Fitting a Minibinder to a GNAT-Family Acetyltransferase

How can a small helical protein hold a surface that mixes oily rings with charged and polar groups? Covering the rings shelters them from water, but any polar group buried along the way needs a new partner. That was the problem posed by this site on a GNAT-family acetyltransferase from Limosilactobacillus. Every complex here was modeled, and every binding outcome is a prediction rather than a measurement.

The target sequence: MTKQVQGRFRAVTSSPQDLAQLEAIMRETFTDTFASEQSAEDLNAFLDKNYNQPVLKRELADQDSETFFYEVDGQPAAYLKVNWNAAQTEKQFENALEIQRIYVRQQFQKLHIGGILMRHALEIAQQQNRDQIWLGVYEHNLNAQGFYQHYGFKRVGQHTFTVGTDRQTDFLLAKKL

The starting binder, 73 residues long: MISDEALKLIYEVVEEYLKNGGKDKYEFTENFNKKAKDNPEAQKFFLTLVQKMGLAQAVETLEFMYLAWKAKQ

The two are predicted to dock like this:
């Protein structure tokens, strides 16, 4: 039997409460990235010094972008950031919605929330009458690629780049609507 | 964690990126490679972000860190 979580979408605003919740999620993502290398104490000290919420207010003001919380039991479980028009991070996708971030917090994983976020993004693109929806994904993130392919995304391009001496590739995936 | 010296080098790349409109994450990466060619600590930090969250989120994270840092200067 498939277990369904019950939650709701809410647009993220520049209110102090929303900014604090968004900052907490972004700090959690950073901490998860470096957890195997650093203590929680050292990571929190670094983040307190180098990361704070006033910057997030500017990003939420972009009229060609929108961020949503998906809330479970009154708490942000996940967030979704979508862009269109000039806010898109690639120039080649005309009349398109970009999924820039689709993130489920660690304690809320395995509740099928990724699919809930994806269906919401597809709904937004349809409501905006977009011709396509697209995203970029790292070539070695096979699980994410499989997830997007399940929703009908197809590989339409790529970018190869180097970080230091390490060659990396992002695939561009799109779904016609 | 990353030293202040390596982080300031990264912030120089972010500053130039934002002056140029902040739209081309692959241009950011090329400029990062030029600036950080002799700084393996900066290279490791950025690569870790890229491999864990993808290039777009990695660059966005560095932008947020830079702007937060700059607001305190």

The binder began with its third helix against the target's Phe30, Phe34, Phe161 and Val163, and its fourth reaching Tyr51 and Arg101. Each mutant was built on the running best and compared with it.

The first mutant had asparagine in place of Gln57, and computed binding went up. In the binder's fourth helix, glutamine had simply rested against the target's Arg101. Asparagine, one carbon shorter, hydrogen-bonded to Arg101 and to both the side chain and backbone of the target's Gln100. The shorter reach probably set its amide where those partners could use it. This became the running best.

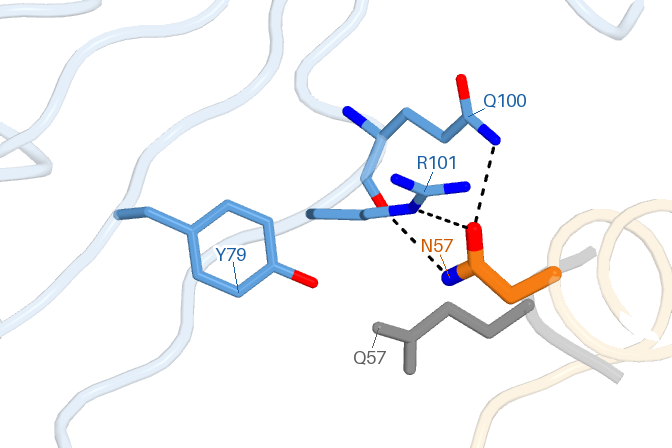
Asparagine in place of Gln57 near the target's Tyr79, Gln100 and Arg101, with the old side chain gray, the new one orange and target residues blue. Only one of the repeated predictions is pictured each time, with dashes for its possible hydrogen bonds; some don't hold up in repeat predictions, and the text doesn't count them.

Tryptophan in place of Tyr26, tyrosine in place of Thr48 and phenylalanine in place of Ala68 were together predicted to diminish binding sharply. Trp26 lost tyrosine's hydrogen bond to the target's Glu90, although Tyr48 gained one to the backbone of the target's Thr33. Phe68 spread over the target's Tyr51, Val55 and their neighbors, while the binder's Phe64 lost hold of those two residues. The rings may have competed for space, but no substitution could be blamed individually.

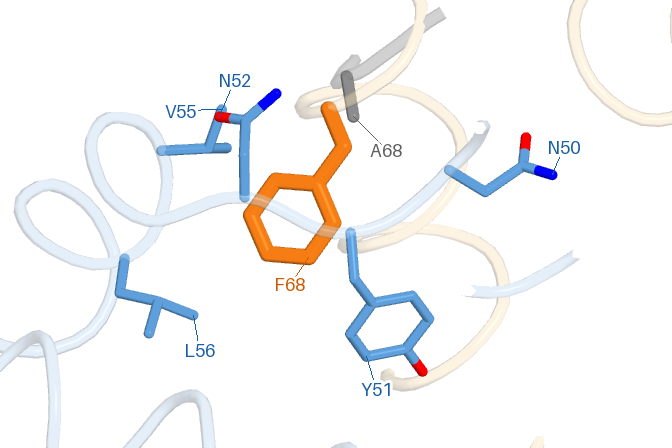
Phenylalanine in place of Ala68, with the target's Asn50, Tyr51, Asn52, Val55 and Leu56.

With tyrosine in place of Phe32, histidine in place of Asn33 and glycine in place of Ala56, predicted affinity decreased steeply. In the second helix, Asn33 had hydrogen-bonded to the target backbone at Thr162 and Gly164, and histidine kept only the bond to Gly164. Glycine gave up alanine's contact with the target's Thr89 and may also have loosened its helix. Position 32 had little contact in either form.

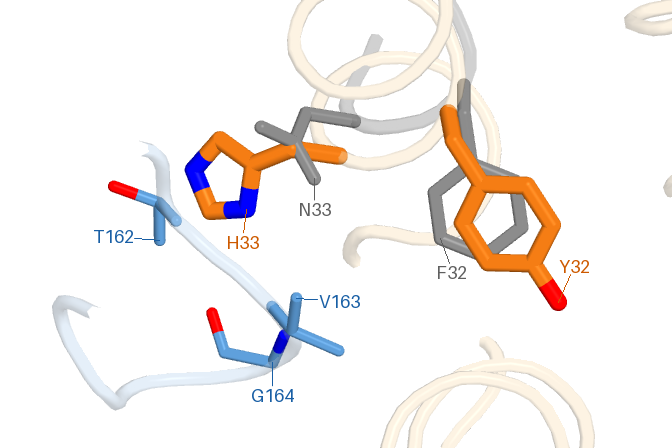
Histidine in place of Asn33 and tyrosine in place of Phe32, by the target's Thr162, Val163 and Gly164.

A mutant with tyrosine in place of Met1, proline in place of Leu47 and aspartate in place of Glu60 scored far below the running best. Met1 had nestled among the target's Phe30, Phe34 and Phe46, Leu47 had lain against its Val163, and Glu60 had paired with its Lys81 and Arg101. The new complex could not be modeled reliably, so there were no contacts to compare. Proline, which disrupts helical hydrogen bonding, was one plausible cause.

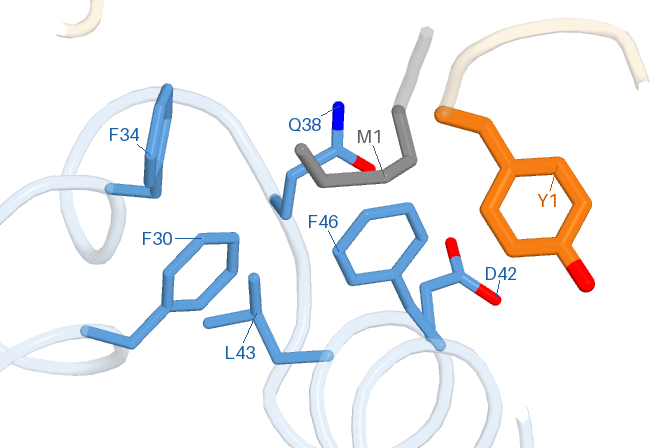
Tyrosine in place of Met1, with target residues including Phe30, Phe34, Gln38 and Phe46.

Computed binding went down with histidine in place of Asp4, glutamine in place of Leu55 and methionine in place of Trp69. Histidine forfeited a salt bridge to the target's Lys49. Gln55 still touched the target's Phe161, but offered that ring a polar neighbor instead of a hydrocarbon one. Either could have mattered, whereas Trp69 had only grazed the target.

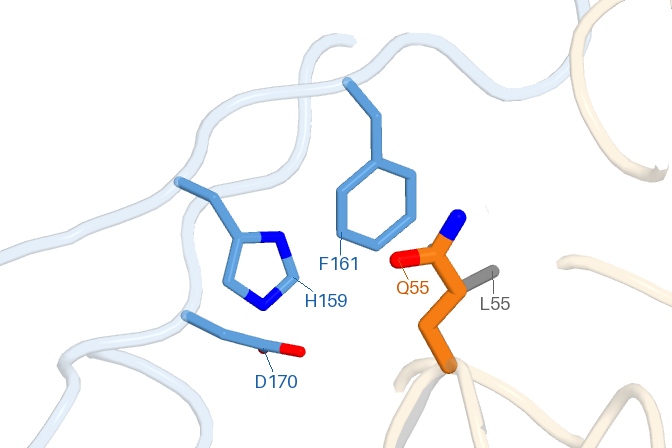
Glutamine in place of Leu55, beside the target's His159, Phe161 and Asp170.

Leucine in place of Lys23 was predicted to be harmless, though no help. This loop lysine had only brushed the target's Lys91, and leucine found no lasting partner, so there was apparently little to gain or lose. The running best still carried only the Asn57 substitution.

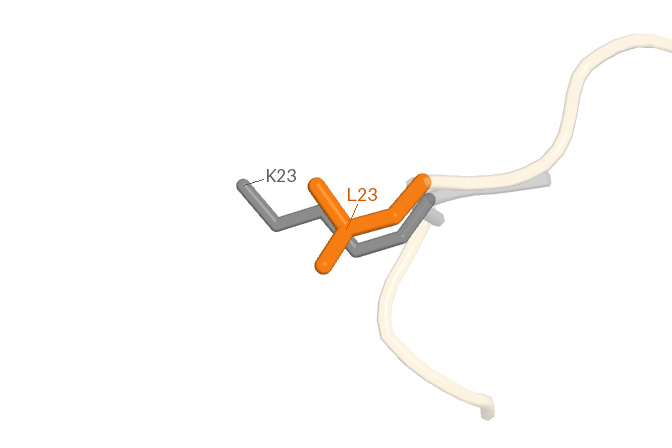
Leucine in place of Lys23, with no target residue near enough to be drawn.

Valine in place of Thr29, serine in place of Ala68 and serine in place of Lys72 were jointly predicted to boost binding. Valine, shaped like threonine but nonpolar, turned a glancing touch on the target's Phe161 into steady packing. Ser68 kept alanine's contact with the target's Tyr51 and added hydrogen bonds to the loop backbone at Asn52 and Gln53. Ser72 traded lysine's bonds to the target backbone at Asp48 and Lys49 for contact with Gln53. The credit could not be divided, and all three were carried forward.

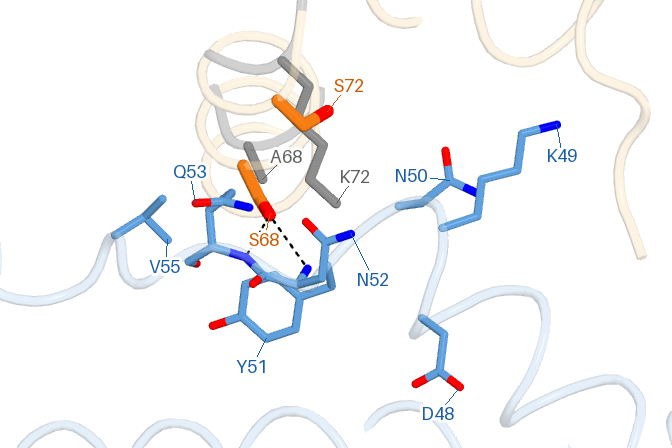
Serines in place of Ala68 and Lys72, along the target's Asp48 to Gln53 and Val55.

Next came arginine in place of Ser72, and predicted affinity decreased. Where serine had sat against the target's Gln53, arginine merely skimmed its Lys49 and Asn52, and the binder's Ala71 lost Gln53 as well. A long, positive side chain perhaps fitted poorly so near Lys49. Serine stayed.

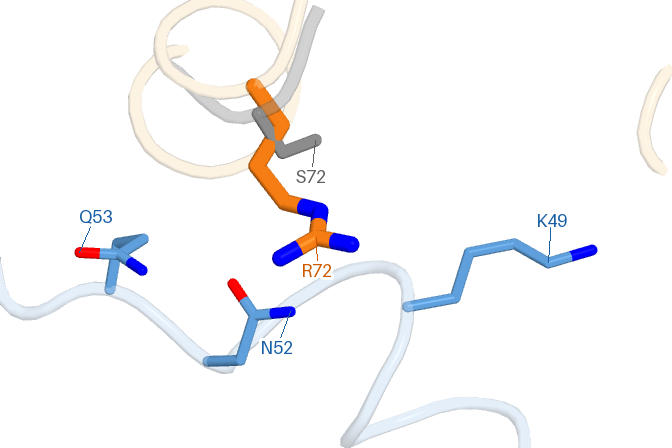
Arginine in place of Ser72, near the target's Lys49, Asn52 and Gln53.

Aspartate in place of Glu60, this time alone, was predicted to be helpful. The shorter acid kept the salt bridge to the target's Arg101 and the hydrogen bond to Gln100, lost the bridge to Lys81, and remained near the like-charged Glu59. Those contacts did not explain the gain, though new hydrogen bonds elsewhere, to the target's Arg58 and His159, hinted at better seating. Asp60 joined the running best, and its success suggested that Tyr1 or Pro47 had spoiled the earlier combination.

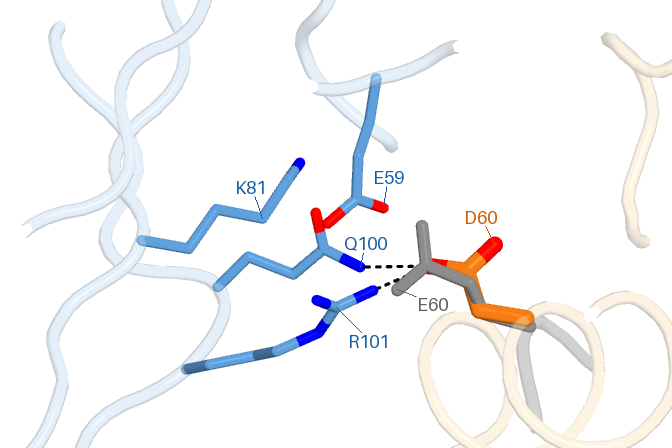
Aspartate in place of Glu60, among the target's Glu59, Lys81, Gln100 and Arg101.

Isoleucine in place of Tyr11, serine in place of Leu55 and alanine in place of Ser68 sent computed binding far down. Ile11 lost a faint contact with the target's Asn50, and Ala68 could not make serine's bonds to the target loop. Ser55 gained a hydrogen bond to the target's Asp170, but had less surface to offer Phe161. The whole binder shifted, pulling its Met1 off the target's Phe30 and Phe34 and obscuring any single cause.

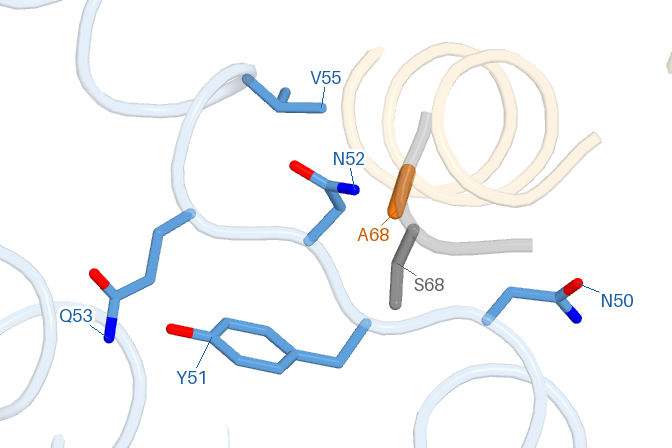
Alanine in place of Ser68, with the target's Asn50 to Gln53 and Val55.

Lysine in place of Tyr11 was predicted to diminish binding greatly. Tyrosine had hardly reached the target's Asn50 and lysine made no stable contact, so direct interactions explained little. However, the binder's Asp4 lost its salt bridge, Leu7 left the target's Asn50, and Met1 left its Phe30. Tyrosine may have braced the first helix in a way that neither lysine nor the earlier isoleucine could.

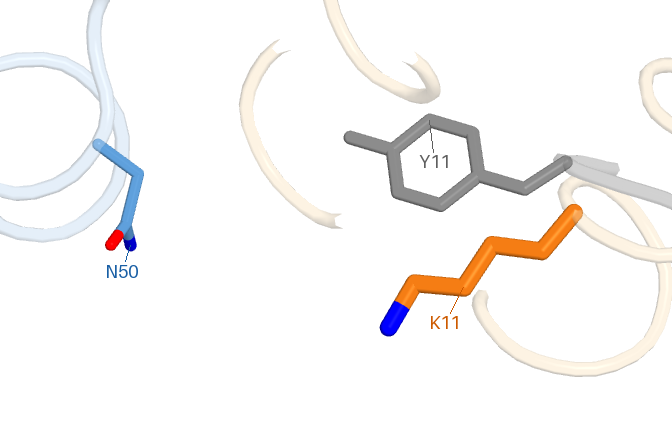
Lysine in place of Tyr11, near the target's Asn50.

Valine in place of Met65 left predicted affinity about level. Methionine had stretched from the fourth helix to the target's Phe30, Phe46 and Tyr51, whereas valine touched Tyr51 and Asn50. The longer reach seemed dispensable, but with nothing gained, methionine remained.

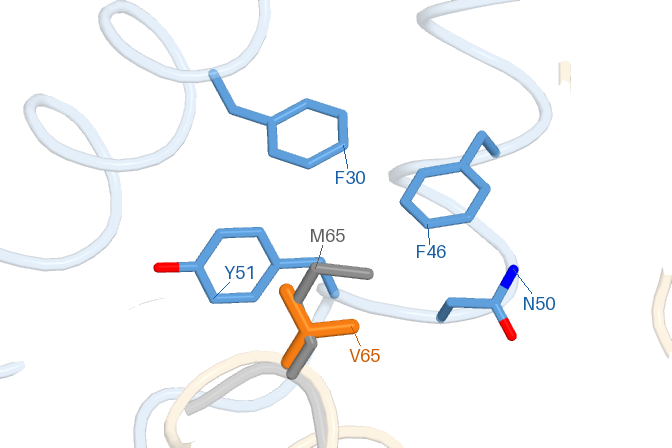
Valine in place of Met65, with the target's Phe30, Phe46, Asn50 and Tyr51.

The mutant with tryptophan in place of Phe64 scored alongside the running best. The larger ring preserved contacts with the target's Met26, Tyr51 and Lys57 and added Arg101. There was apparently room for it but no reward, and phenylalanine was retained.

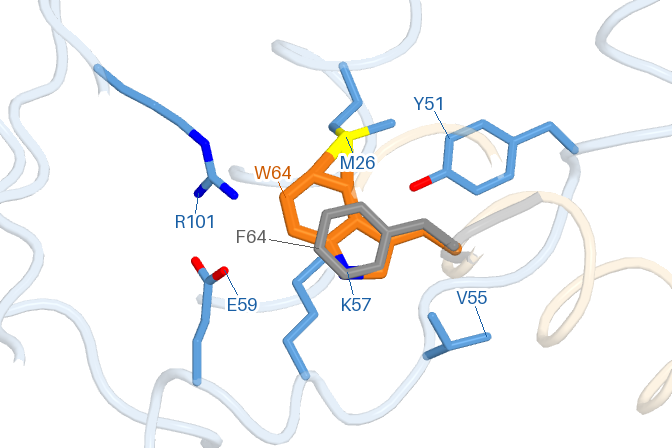
Tryptophan in place of Phe64, with target residues including Met26, Tyr51, Lys57 and Arg101.

Computed binding hardly moved with glutamine in place of Ser72. Serine by now only grazed the target's Gln53, and glutamine leaned on it more firmly, while the binder's Val29 slipped off the target's Phe161. The substitution was not kept.

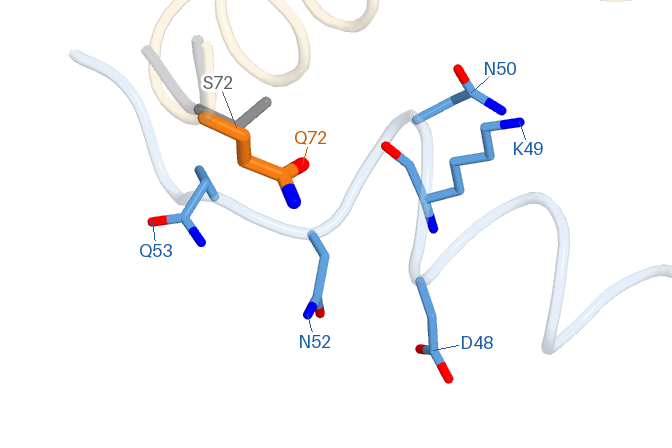
Glutamine in place of Ser72, near the target's Asp48, Lys49, Asn50, Asn52 and Gln53.

Arginine in place of Lys25, glutamine in place of Asn57 and alanine in place of Ser68 were predicted to be very harmful together. Arginine kept lysine's charge but lost its salt bridge to the target's Glu90 and its bond to the Thr89 backbone. Gln57 abandoned the target's Gln100 and Arg101, consistent with the first mutant, and Ala68 again lacked the loop hydrogen bonds. Several polar anchors had gone at once, and their shares of the loss were unknown.

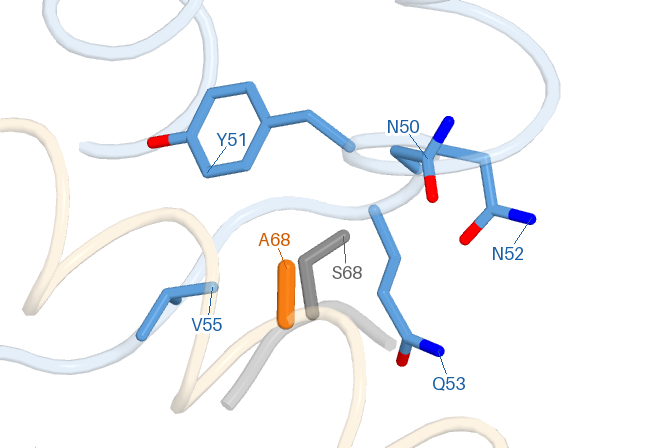
Alanine in place of Ser68, facing the target's Asn50, Tyr51, Asn52, Gln53 and Val55.

Asparagine in place of Ser72 was predicted to make essentially no difference. It formed hydrogen bonds with the target's Asn52 and Gln53, where serine had made only a light touch. Near the binder's tip, such bonds may simply have replaced equally good ones to water. Serine was kept.

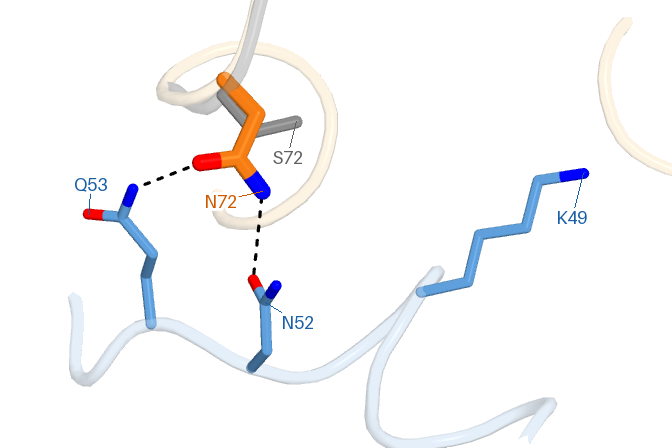
Asparagine in place of Ser72, beside the target's Lys49, Asn52 and Gln53.

The best design overall thus carried Val29, Asn57, Asp60, Ser68 and Ser72. Its modeled interface was confident, and its predicted binding stood far above that of the start.

Its sequence: MISDEALKLIYEVVEEYLKNGGKDKYEFVENFNKKAKDNPEAQKFFLTLVQKMGLANAVDTLEFMYLSWKASQ

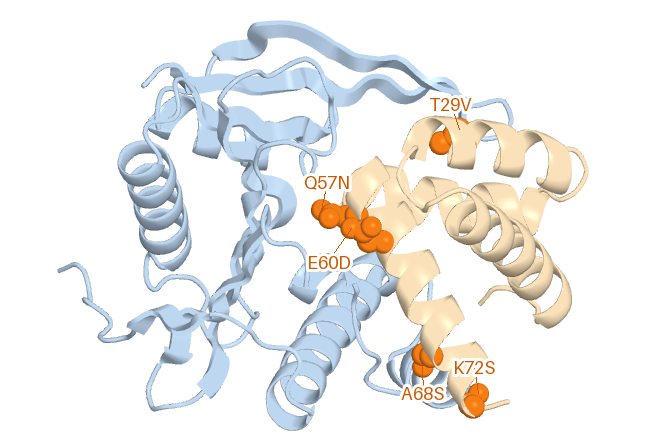
The final complex, with the target pale blue, the binder pale orange and the side chains that differ from the start as orange spheres.

So what did this target want? The predictions favored a nonpolar core, with the binder's Met1, Phe45 and Leu49 on the target's Phe30 and Phe34, Val29, Val50 and Leu55 on its Phe161, and Leu47 on its Val163. Against the target's Tyr51, binder position 64 accepted either large aromatic tried, and position 65 took methionine or valine.

Around that core, the predictions favored short polar side chains, most clearly Asn57 and Asp60 facing the target's Gln100 and Arg101. Evidence from combined substitutions also supported Ser68 against the target's loop backbone, along with the binder's Asp4, Lys25, Tyr26 and Asn33. Position 72 tolerated neutral polar residues, and Tyr11 was worth keeping despite its scant contact. The predictions argued against lysine at 11 and arginine at 72 and, less certainly, against bulk at 68, a polar residue at 55, and proline or glycine within the contacting helices.